# Nanobody mutants against Blattabacterium thioredoxin

Target, thioredoxin from Blattabacterium: MLQEINDGNFEKLISESKNPVMVDFWAPWCAPCRALSILLEEIFSEYHTKVSVFKLNVDNNPKISSKYGIRSIPTMIFFKNGKKKDLHIGILSKEDIRKKLDALIVT

Starting nanobody (VHH): QLQLVESGGGLVQAGGSMRLSCAASGTIDGFLVGWHRQAPGKQRELVAKIYKEFTAYDDSVKGRFTISRDNTKNTVYLQMNSLKVEDTAVYYCAAERIYYGGKEYWGQGTQVTVSS

The predicted pose of the binder on its target:
């Protein structure tokens, strides 16, 4: 069960995290987003000591969604040391998500 | 459980090259492996790390040092070129599992001394 974050706590959580962070921008009405959430739950169980995984509901959080130019969902944004490192629009396979997380942990 | 043994250190002239080896007692598949160094009176610092095809380097060694691994020999290498006196340190190999976290494993270190 991935933690939901919001306009009020996003910047603090990203900037203060000791681990790299992945944020899933989603909405409850988005069927591909719900499918991706299932994959992310499995991935988080594997990576929880090395990566933080959060979800942000775009319907309820216009400030952060606008800041990052979210125009379609799902969108995943990857952060390390408070900085955006990568972005992907749409769904990804479990293996492709793992590749992105491995790169984020190492580089 | 995992034992790491560094080798290949010694004395080298500035501008020279040296390759360090870190031999593991078991598989290093699934491990993030790094080389660290500690000069006298200084804190231990990361030099380079590797997991699968992904590598990262400290800025002070980029372009001069190359980390690589051979999973069939359970060995990680650090190729050091264009050595400088400031590279003088004890070099340590360290490993940790990338997915589940847990214990870091450290070797005993190998001395590298770069003379002018």
């Amino acid at each position: 069960m991935l933690q939901e974050i919001n306009d009020g706590n996003f910047e603090k959580l990203i900037s203060e995290s000791k681990n790299p962070v992945m944020v899933d921008f989603w909405a409850p009405w988005c069927a591909p987003c719900r499918a991706l959430s299932i994959l992310l739950e499995e991935i988080f169980s594997e990576y929880h000591t090395k990566v933080s995984v959060f979800k942000l509901n775009v319907d309820n959080n216009p400030k952060i969604s606008s800041k990052y130019g979210i125009r379609s969902i799902p969108t995943m944004i990857f952060f390390k040391n408070g900085k955006k490192k990568d972005l992907h629009i749409g769904i990804l396979s479990k293996e492709d998500i793992r590749k992105k997380l491995d790169a984020l942990i190492v580089t | 459980q995992l034992q790491l043994v560094e080798s290949g250190g010694g004395l080298v002239q500035a501008g020279g090259s040296m390759r360090l080896s870190c031999a593991a007692s078991g598989t290093i598949d699934g491990f993030l492996v790094g080389w660290h160094r500690q000069a006298p009176g200084k804190q231990r610092e990361l030099v380079a790390k590797i997991y699968k095809e992904f590598t990262a380097y400290d800025d002070s060694v980029k372009g001069r040092f190359t980390i690589s691994r051979d999973n069939t020999k359970n060995t990680v290498y650090l190729q050091m070129n264009s050595l400088k006196v400031e590279d003088t340190a004890v070099y340590y190999c360290a490993a940790e599992r990338i997915y589940y976290g847990g214990k870091e494993y450290w070797g005993q270190g190998t001395q590298v001394t770069v003379s002018s």

The site was mostly helical, comprising target E46, Y47, R98, K99, D102, A103, I105 and V106, with T49, K50 and T107 in adjoining loops. The binder's CDR2 lay over target D102, A103 and V106, while CDR3 reached target Y47, T49, K50 and I105. Numbering is sequential along each chain and follows no antibody scheme.

All structures and binding effects here were calculated, not measured. Each mutant was made from and compared with the best design so far, called the reference, and its mutations were carried forward only where stated. Mutated residues always belong to the binder.

## Y51S and T55S

Both mutations put serine into CDR2, where Y51 had packed against target D102 and V106 and T55 had only grazed target V106 and T107. The pair was predicted to impair binding. The mutant could not be placed reliably on the target. Losing the aromatic ring was a plausible cause, although the two changes were not separated.

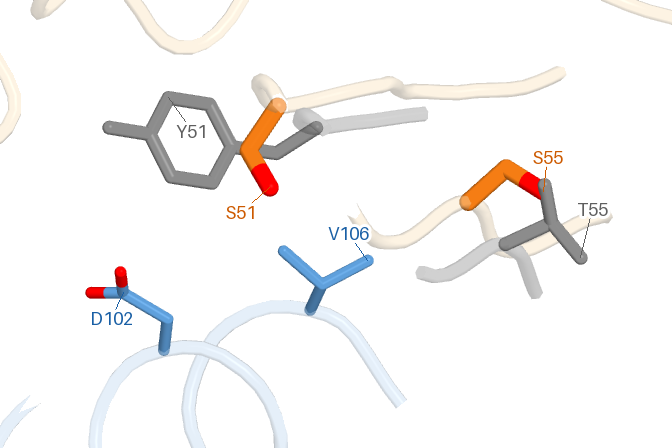
Y51S and T55S near target D102 and V106, with old side chains in gray, new ones in orange and target residues in blue. Here and below, any dashes link polar atoms that lie close in one sampled model; the text goes by what most predictions agree on, which may be fewer bonds.

## I98V

This mutation shortened CDR3 residue I98, which had rested on target I105. The calculation favored the mutant, and it became the reference. V98 lay against target Y47 instead. Elsewhere, binder K49 gained a hydrogen bond to the backbone of target I105, binder E96 packed against target K50, and binder Y100 met target S45. The benefit may have come from this wider resettling more than from valine itself.

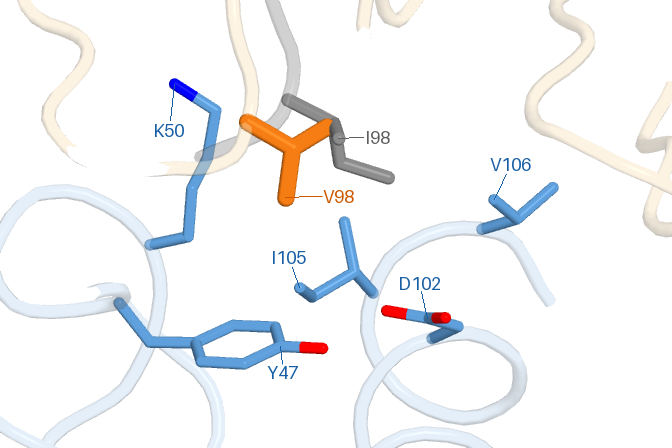
I98V among target Y47, K50, D102, I105 and V106.

## F54Y and G101Y

Tyrosine replaced both F54, which had covered target D102, A103 and V106 from CDR2, and G101 in CDR3, whose backbone had hydrogen-bonded to target T49. The mutant was expected to be a much weaker binder, and no dependable pose emerged. Either a hydroxyl near the nonpolar patch or a bulky ring in place of glycine could have been responsible.

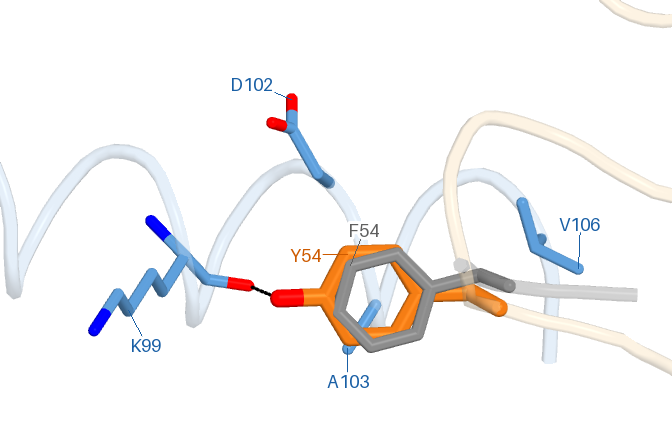
F54Y beside target K99, D102, A103 and V106.

## T55V

T55, in marginal contact with target V106 and T107, was changed to valine. Predicted binding stayed about the same, and the reference was retained. V55 skimmed the same residues, so exchanging a hydroxyl for a methyl probably mattered little at this edge of CDR2.

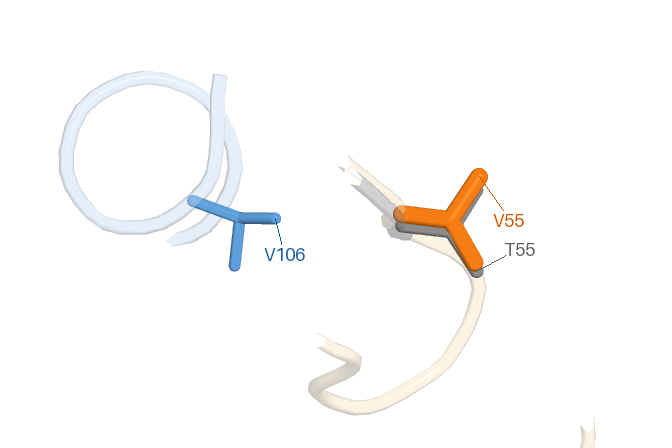
T55V next to target V106.

## F54V and Y100F

F54 had lain across target D102, A103 and V106, while Y100 in CDR3 had packed against target S45 and E46 and shared a backbone-to-backbone hydrogen bond with the latter. Changing them to valine and phenylalanine was strongly disfavored by the calculation. No trustworthy complex was obtained. Valine may have been too small to cover the ring's patch, but the lost tyrosine hydroxyl could also have contributed.

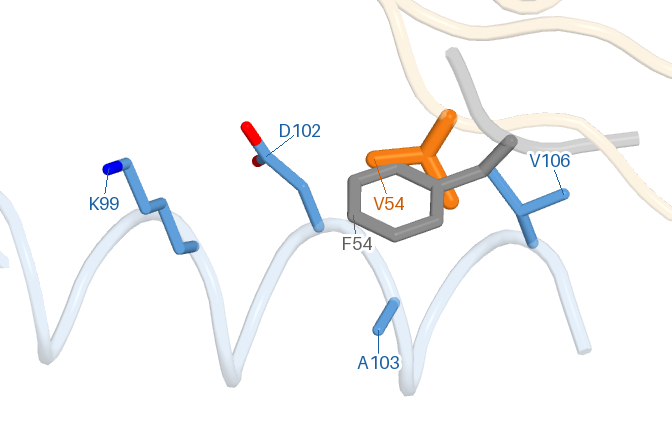
F54V with target K99, D102, A103 and V106.

## A56D and G101L

Aspartate replaced A56, a CDR2 contact for target V106, and leucine replaced G101, the backbone partner of target T49. The result was a far poorer predicted binder whose position on the target was uncertain. A carboxylate against a nonpolar valine would be costly to desolvate, and leucine could have crowded CDR3, so both mutations were suspect.

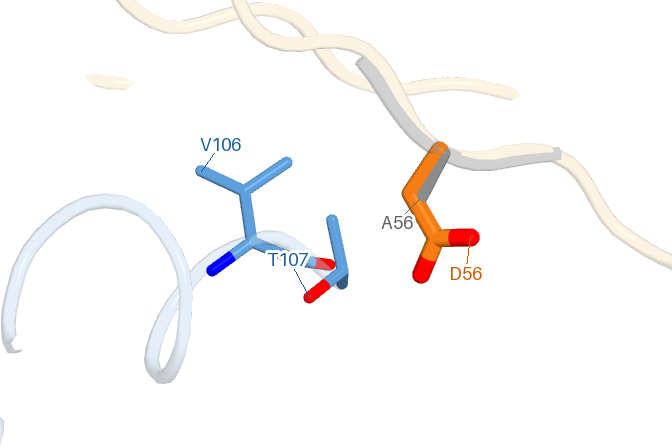
A56D near target V106 and T107, with the mutant laid onto the earlier design's pose.

## Y51F and K52R

These CDR2 neighbors had both packed against target D102 in the reference, and K52 had also formed a salt bridge with it. The calculation rated the mutant about level with the reference, so neither change was kept. R52 preserved the bridge, and F51 touched target D102 and V106. Binder Y99 gained a hydrogen bond to target D102 but left target E46. Retaining a ring and a positive charge apparently preserved what mattered here.

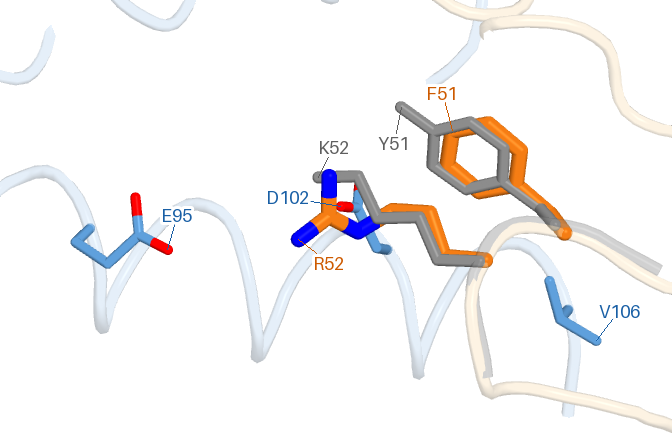
Y51F and K52R alongside target E95, D102 and V106.

## Y100G

This mutation removed the side chain of Y100, which had lain on target S45 and E46 beside its backbone hydrogen bond to E46. It was predicted to impair binding severely and left no convincing pose. The ring probably supplied useful packing, and a flexible glycine next to binder G101 may also have loosened the loop.

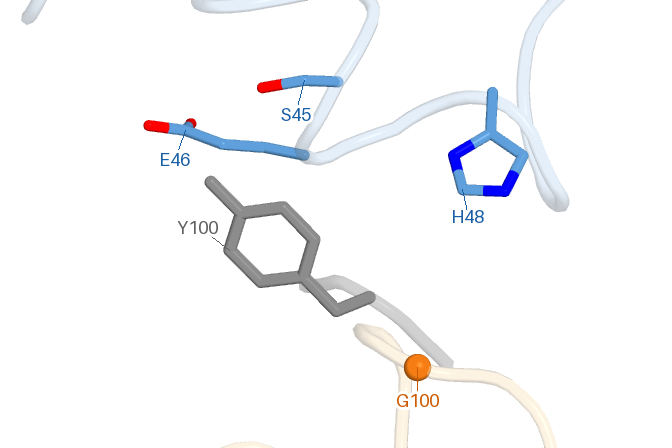
Y100G near target S45, E46 and H48.

## V98L

V98, which had leaned on target Y47, became leucine. The mutant was expected to be a weaker binder. L98 contacted target I105 instead, while binder K49 lost its hydrogen bond to that residue's backbone. Binder A56 and E96 also lost their packing against target V106 and K50, respectively. Leucine branches farther from the backbone than valine or isoleucine, and that shape may have unsettled the neighboring contacts.

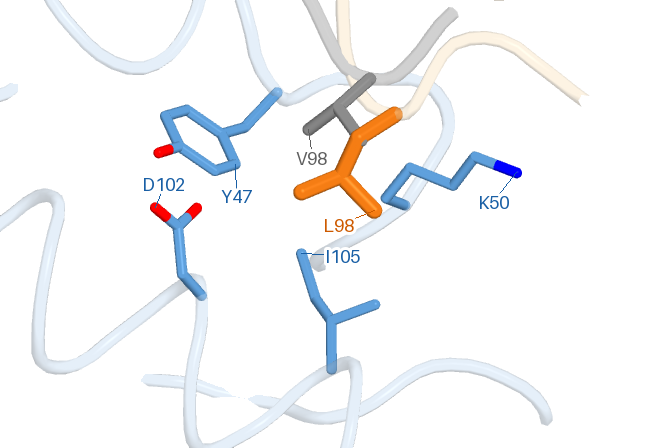
V98L among target Y47, K50, D102 and I105.

## Y100G and G101S

Two adjacent CDR3 residues changed: Y100, which had engaged target S45 and E46, and G101, whose backbone had bonded to target T49. The calculation heavily disfavored the pair and gave no reliable arrangement of the two proteins. Y100G alone had been similarly damaging, so any added effect of serine could not be judged.

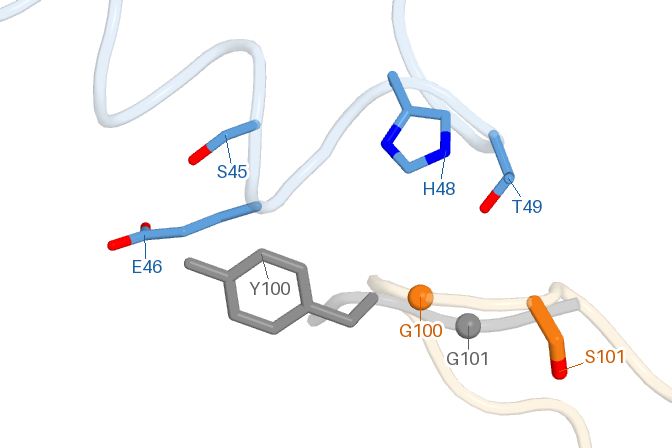
Y100G and G101S with target S45, E46, H48 and T49.

## Y51P and G101L

Proline took the place of Y51, which had rested against target D102, and leucine that of G101, hydrogen-bonded to target T49. This mutant was a much poorer predicted binder, and its contacts could not be assigned. Proline removed a ring and a backbone NH and may have distorted CDR2, while leucine may have restricted CDR3.

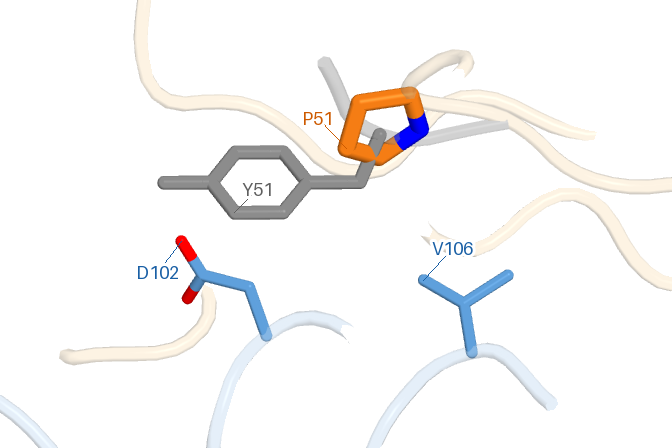
Y51P near target D102 and V106, with the mutant superimposed on the earlier design's pose.

## Y51F and A56Y

In CDR2, Y51 had contacted target D102 and A56 had contacted target V106. Changing them to phenylalanine and tyrosine was predicted to improve binding, and both joined I98V in the reference. F51 packed against target D102 and V106, and Y56 also met V106. Binder Y99 again traded packing on target E46 for a hydrogen bond to target D102. Two rings plausibly buried the target valine more fully. Y51F had been neutral alongside K52R, which hinted at a role for A56Y, but neither was tested alone.

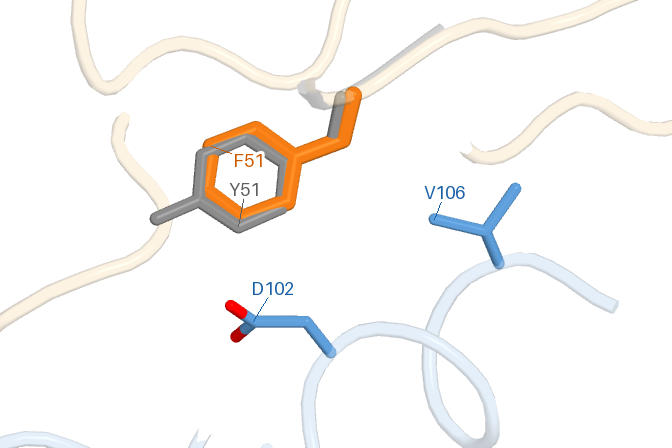
Y51F beside target D102 and V106.

## Y56S and Y100G

Two tyrosines were replaced by small residues: Y56, which had sat on target V106, and Y100, which had covered target S45 and E46. The mutant was disfavored by the calculation. S56 still touched target V106 and hydrogen-bonded to its backbone, while G100 kept the backbone bond to target E46 and added one to target T49. The new hydrogen bonds apparently did not compensate for the lost aromatic surface.

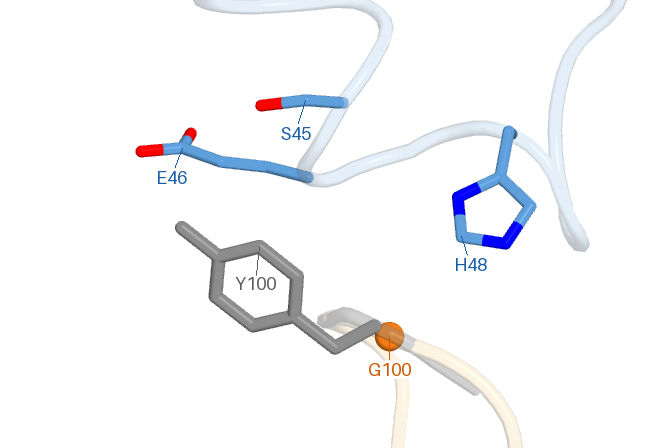
Y100G alongside target S45, E46 and H48.

## Y99R

Binder Y99 in CDR3 had packed against target Y47 and hydrogen-bonded to target D102. With arginine there, the mutant was expected to be a stronger binder, and it became the reference. R99 lay along target E46, Y47 and R98 and formed a salt bridge with E46. That charge pairing and broader packing seemingly outweighed the nearby positive charge of target R98 and the loss of binder Y100's contact with target S45.

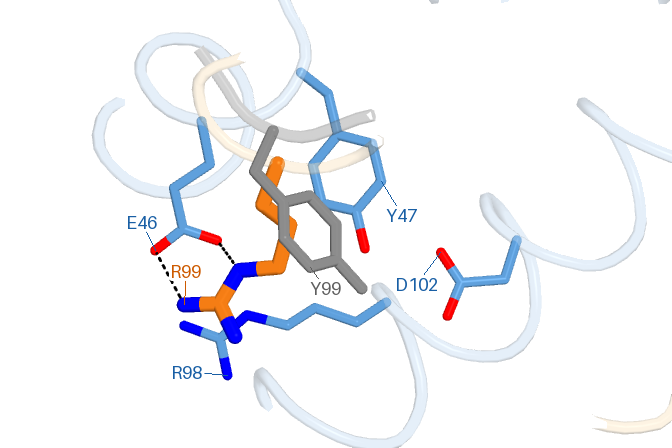
Y99R among target E46, Y47, R98 and D102.

## T55I and R99Y

Isoleucine replaced T55, at the fringe of target V106 and T107, and tyrosine replaced R99, which had bridged to target E46 and lain along target Y47 and R98. The pair was predicted to impair binding greatly. I55 remained peripheral. Y99 resumed its contacts with target Y47 and D102, and binder Y100 regained target S45. Given the preceding mutant, the lost salt bridge was the likelier cause, though T55I may have added to it.

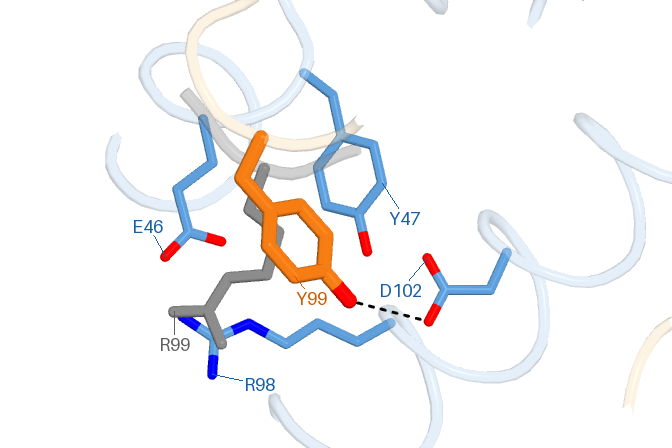
R99Y with target E46, Y47, R98 and D102.

## L32I

L32 in CDR1, which had only brushed target I105 and V106, became isoleucine. The calculation showed no clear preference, and the reference stood. I32 packed against target V106, but this contact seemingly added little at a residue already covered by CDR2.

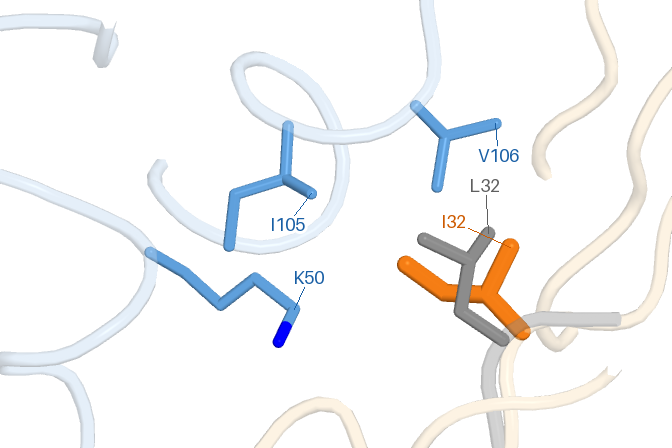
L32I near target K50, I105 and V106.

## F54Y

This mutation added a hydroxyl to F54, which in the reference had spanned target K99, D102, A103 and V106. The mutant was expected to bind about equally well and was not carried forward. Y54 kept all those contacts except target K99, suggesting that either ring suited the patch. This pointed to G101Y as the problem in the earlier pair, although the background had since changed.

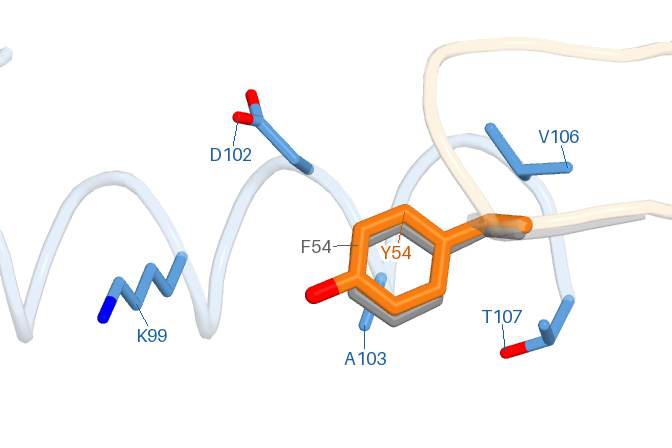
F54Y beside target K99, D102, A103, V106 and T107.

## Y56L and E96W

Leucine replaced Y56, a contact for target V106, and tryptophan replaced E96 in CDR3, which had packed against target K50 and formed a salt bridge with it. The mutant was a far poorer predicted binder, with no well-defined pose. Tryptophan could not pair with the lysine's charge and may have been too bulky, but its effect was not separable from that of Y56L.

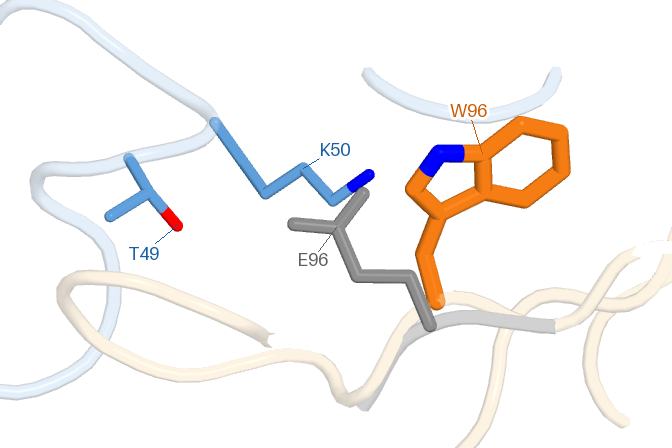
E96W near target T49 and K50, with the mutant overlaid on the earlier design's pose.

## L32I and V98I

Isoleucine replaced both L32, in faint contact with target I105 and V106, and V98, which had rested on target Y47. The calculation favored the pair, and both mutations were kept. I98 packed against target D102 and I105, while I32 only skirted target K50 and I105. Binder F54 gained target T107, but binder K52 lost its salt bridge to target D102 and binder Y56 its packing on target V106. These contacts did not readily explain the gain. Since L32I alone had been neutral and I98V had earlier been favored, the preference at binder position 98 probably depended on the surrounding residues.

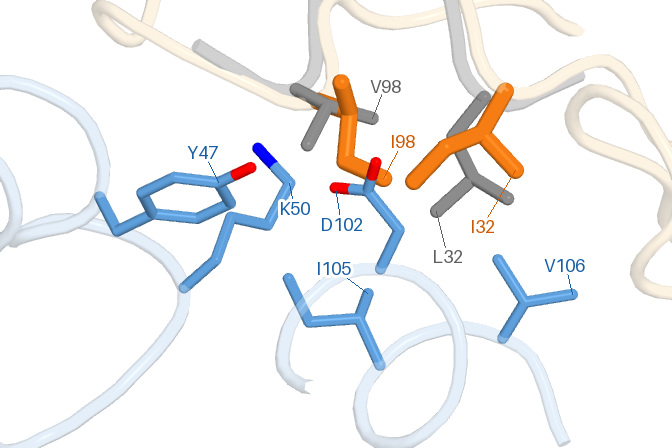
V98I and L32I among target Y47, K50, D102, I105 and V106.

## The design with L32I, Y51F, A56Y and Y99R

Best design overall: QLQLVESGGGLVQAGGSMRLSCAASGTIDGFIVGWHRQAPGKQRELVAKIFKEFTYYDDSVKGRFTISRDNTKNTVYLQMNSLKVEDTAVYYCAAERIRYGGKEYWGQGTQVTVSS

With position 98 back at isoleucine, this design differed from the start by L32I, Y51F, A56Y and Y99R. It was a far better predicted binder than the start, and its interface was modelled with confidence.

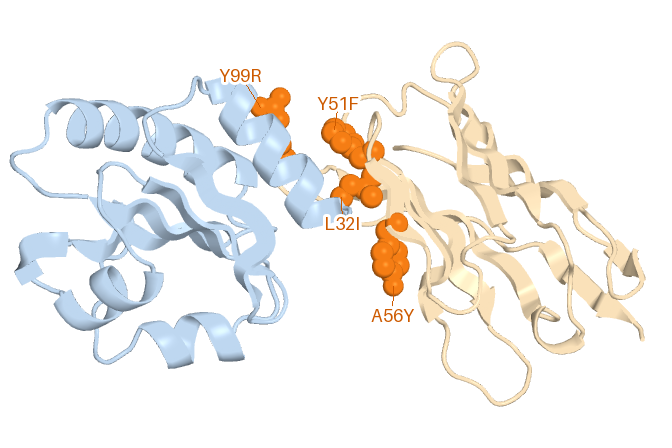
The whole final complex, with the target in pale blue, the binder in pale orange and side chains that differ from the start as orange spheres.

## What the predictions favored at this site

In CDR2, the predictions favored aromatic rings at binder positions 51 and 54, covering the target helix around D102, A103 and V106. Tyrosine at binder 56 was favored together with F51, although its contact did not persist. Binder K49 hydrogen-bonded to the backbone of target I105, and binder E53 paired with target K99, but neither was varied. Binder position 55 was peripheral and accepted valine.

In CDR3, the best predicted binder matched the target's charges, with glutamate at 96 facing target K50 and arginine at 99 facing target E46. Binder position 98 suited a β-branched hydrophobic residue, ultimately isoleucine together with I32. The calculation also favored keeping binder Y100 against target E46, and probably G101, although that glycine was only ever changed alongside another residue.

The clearest changes to avoid were glycine at binder 100 and leucine at 98, each disfavored alone. Paired mutations also argued, less directly, against removing the rings at binder 51 or 54, placing an acid at 56, giving up the charge at 96 or adding bulk at 101.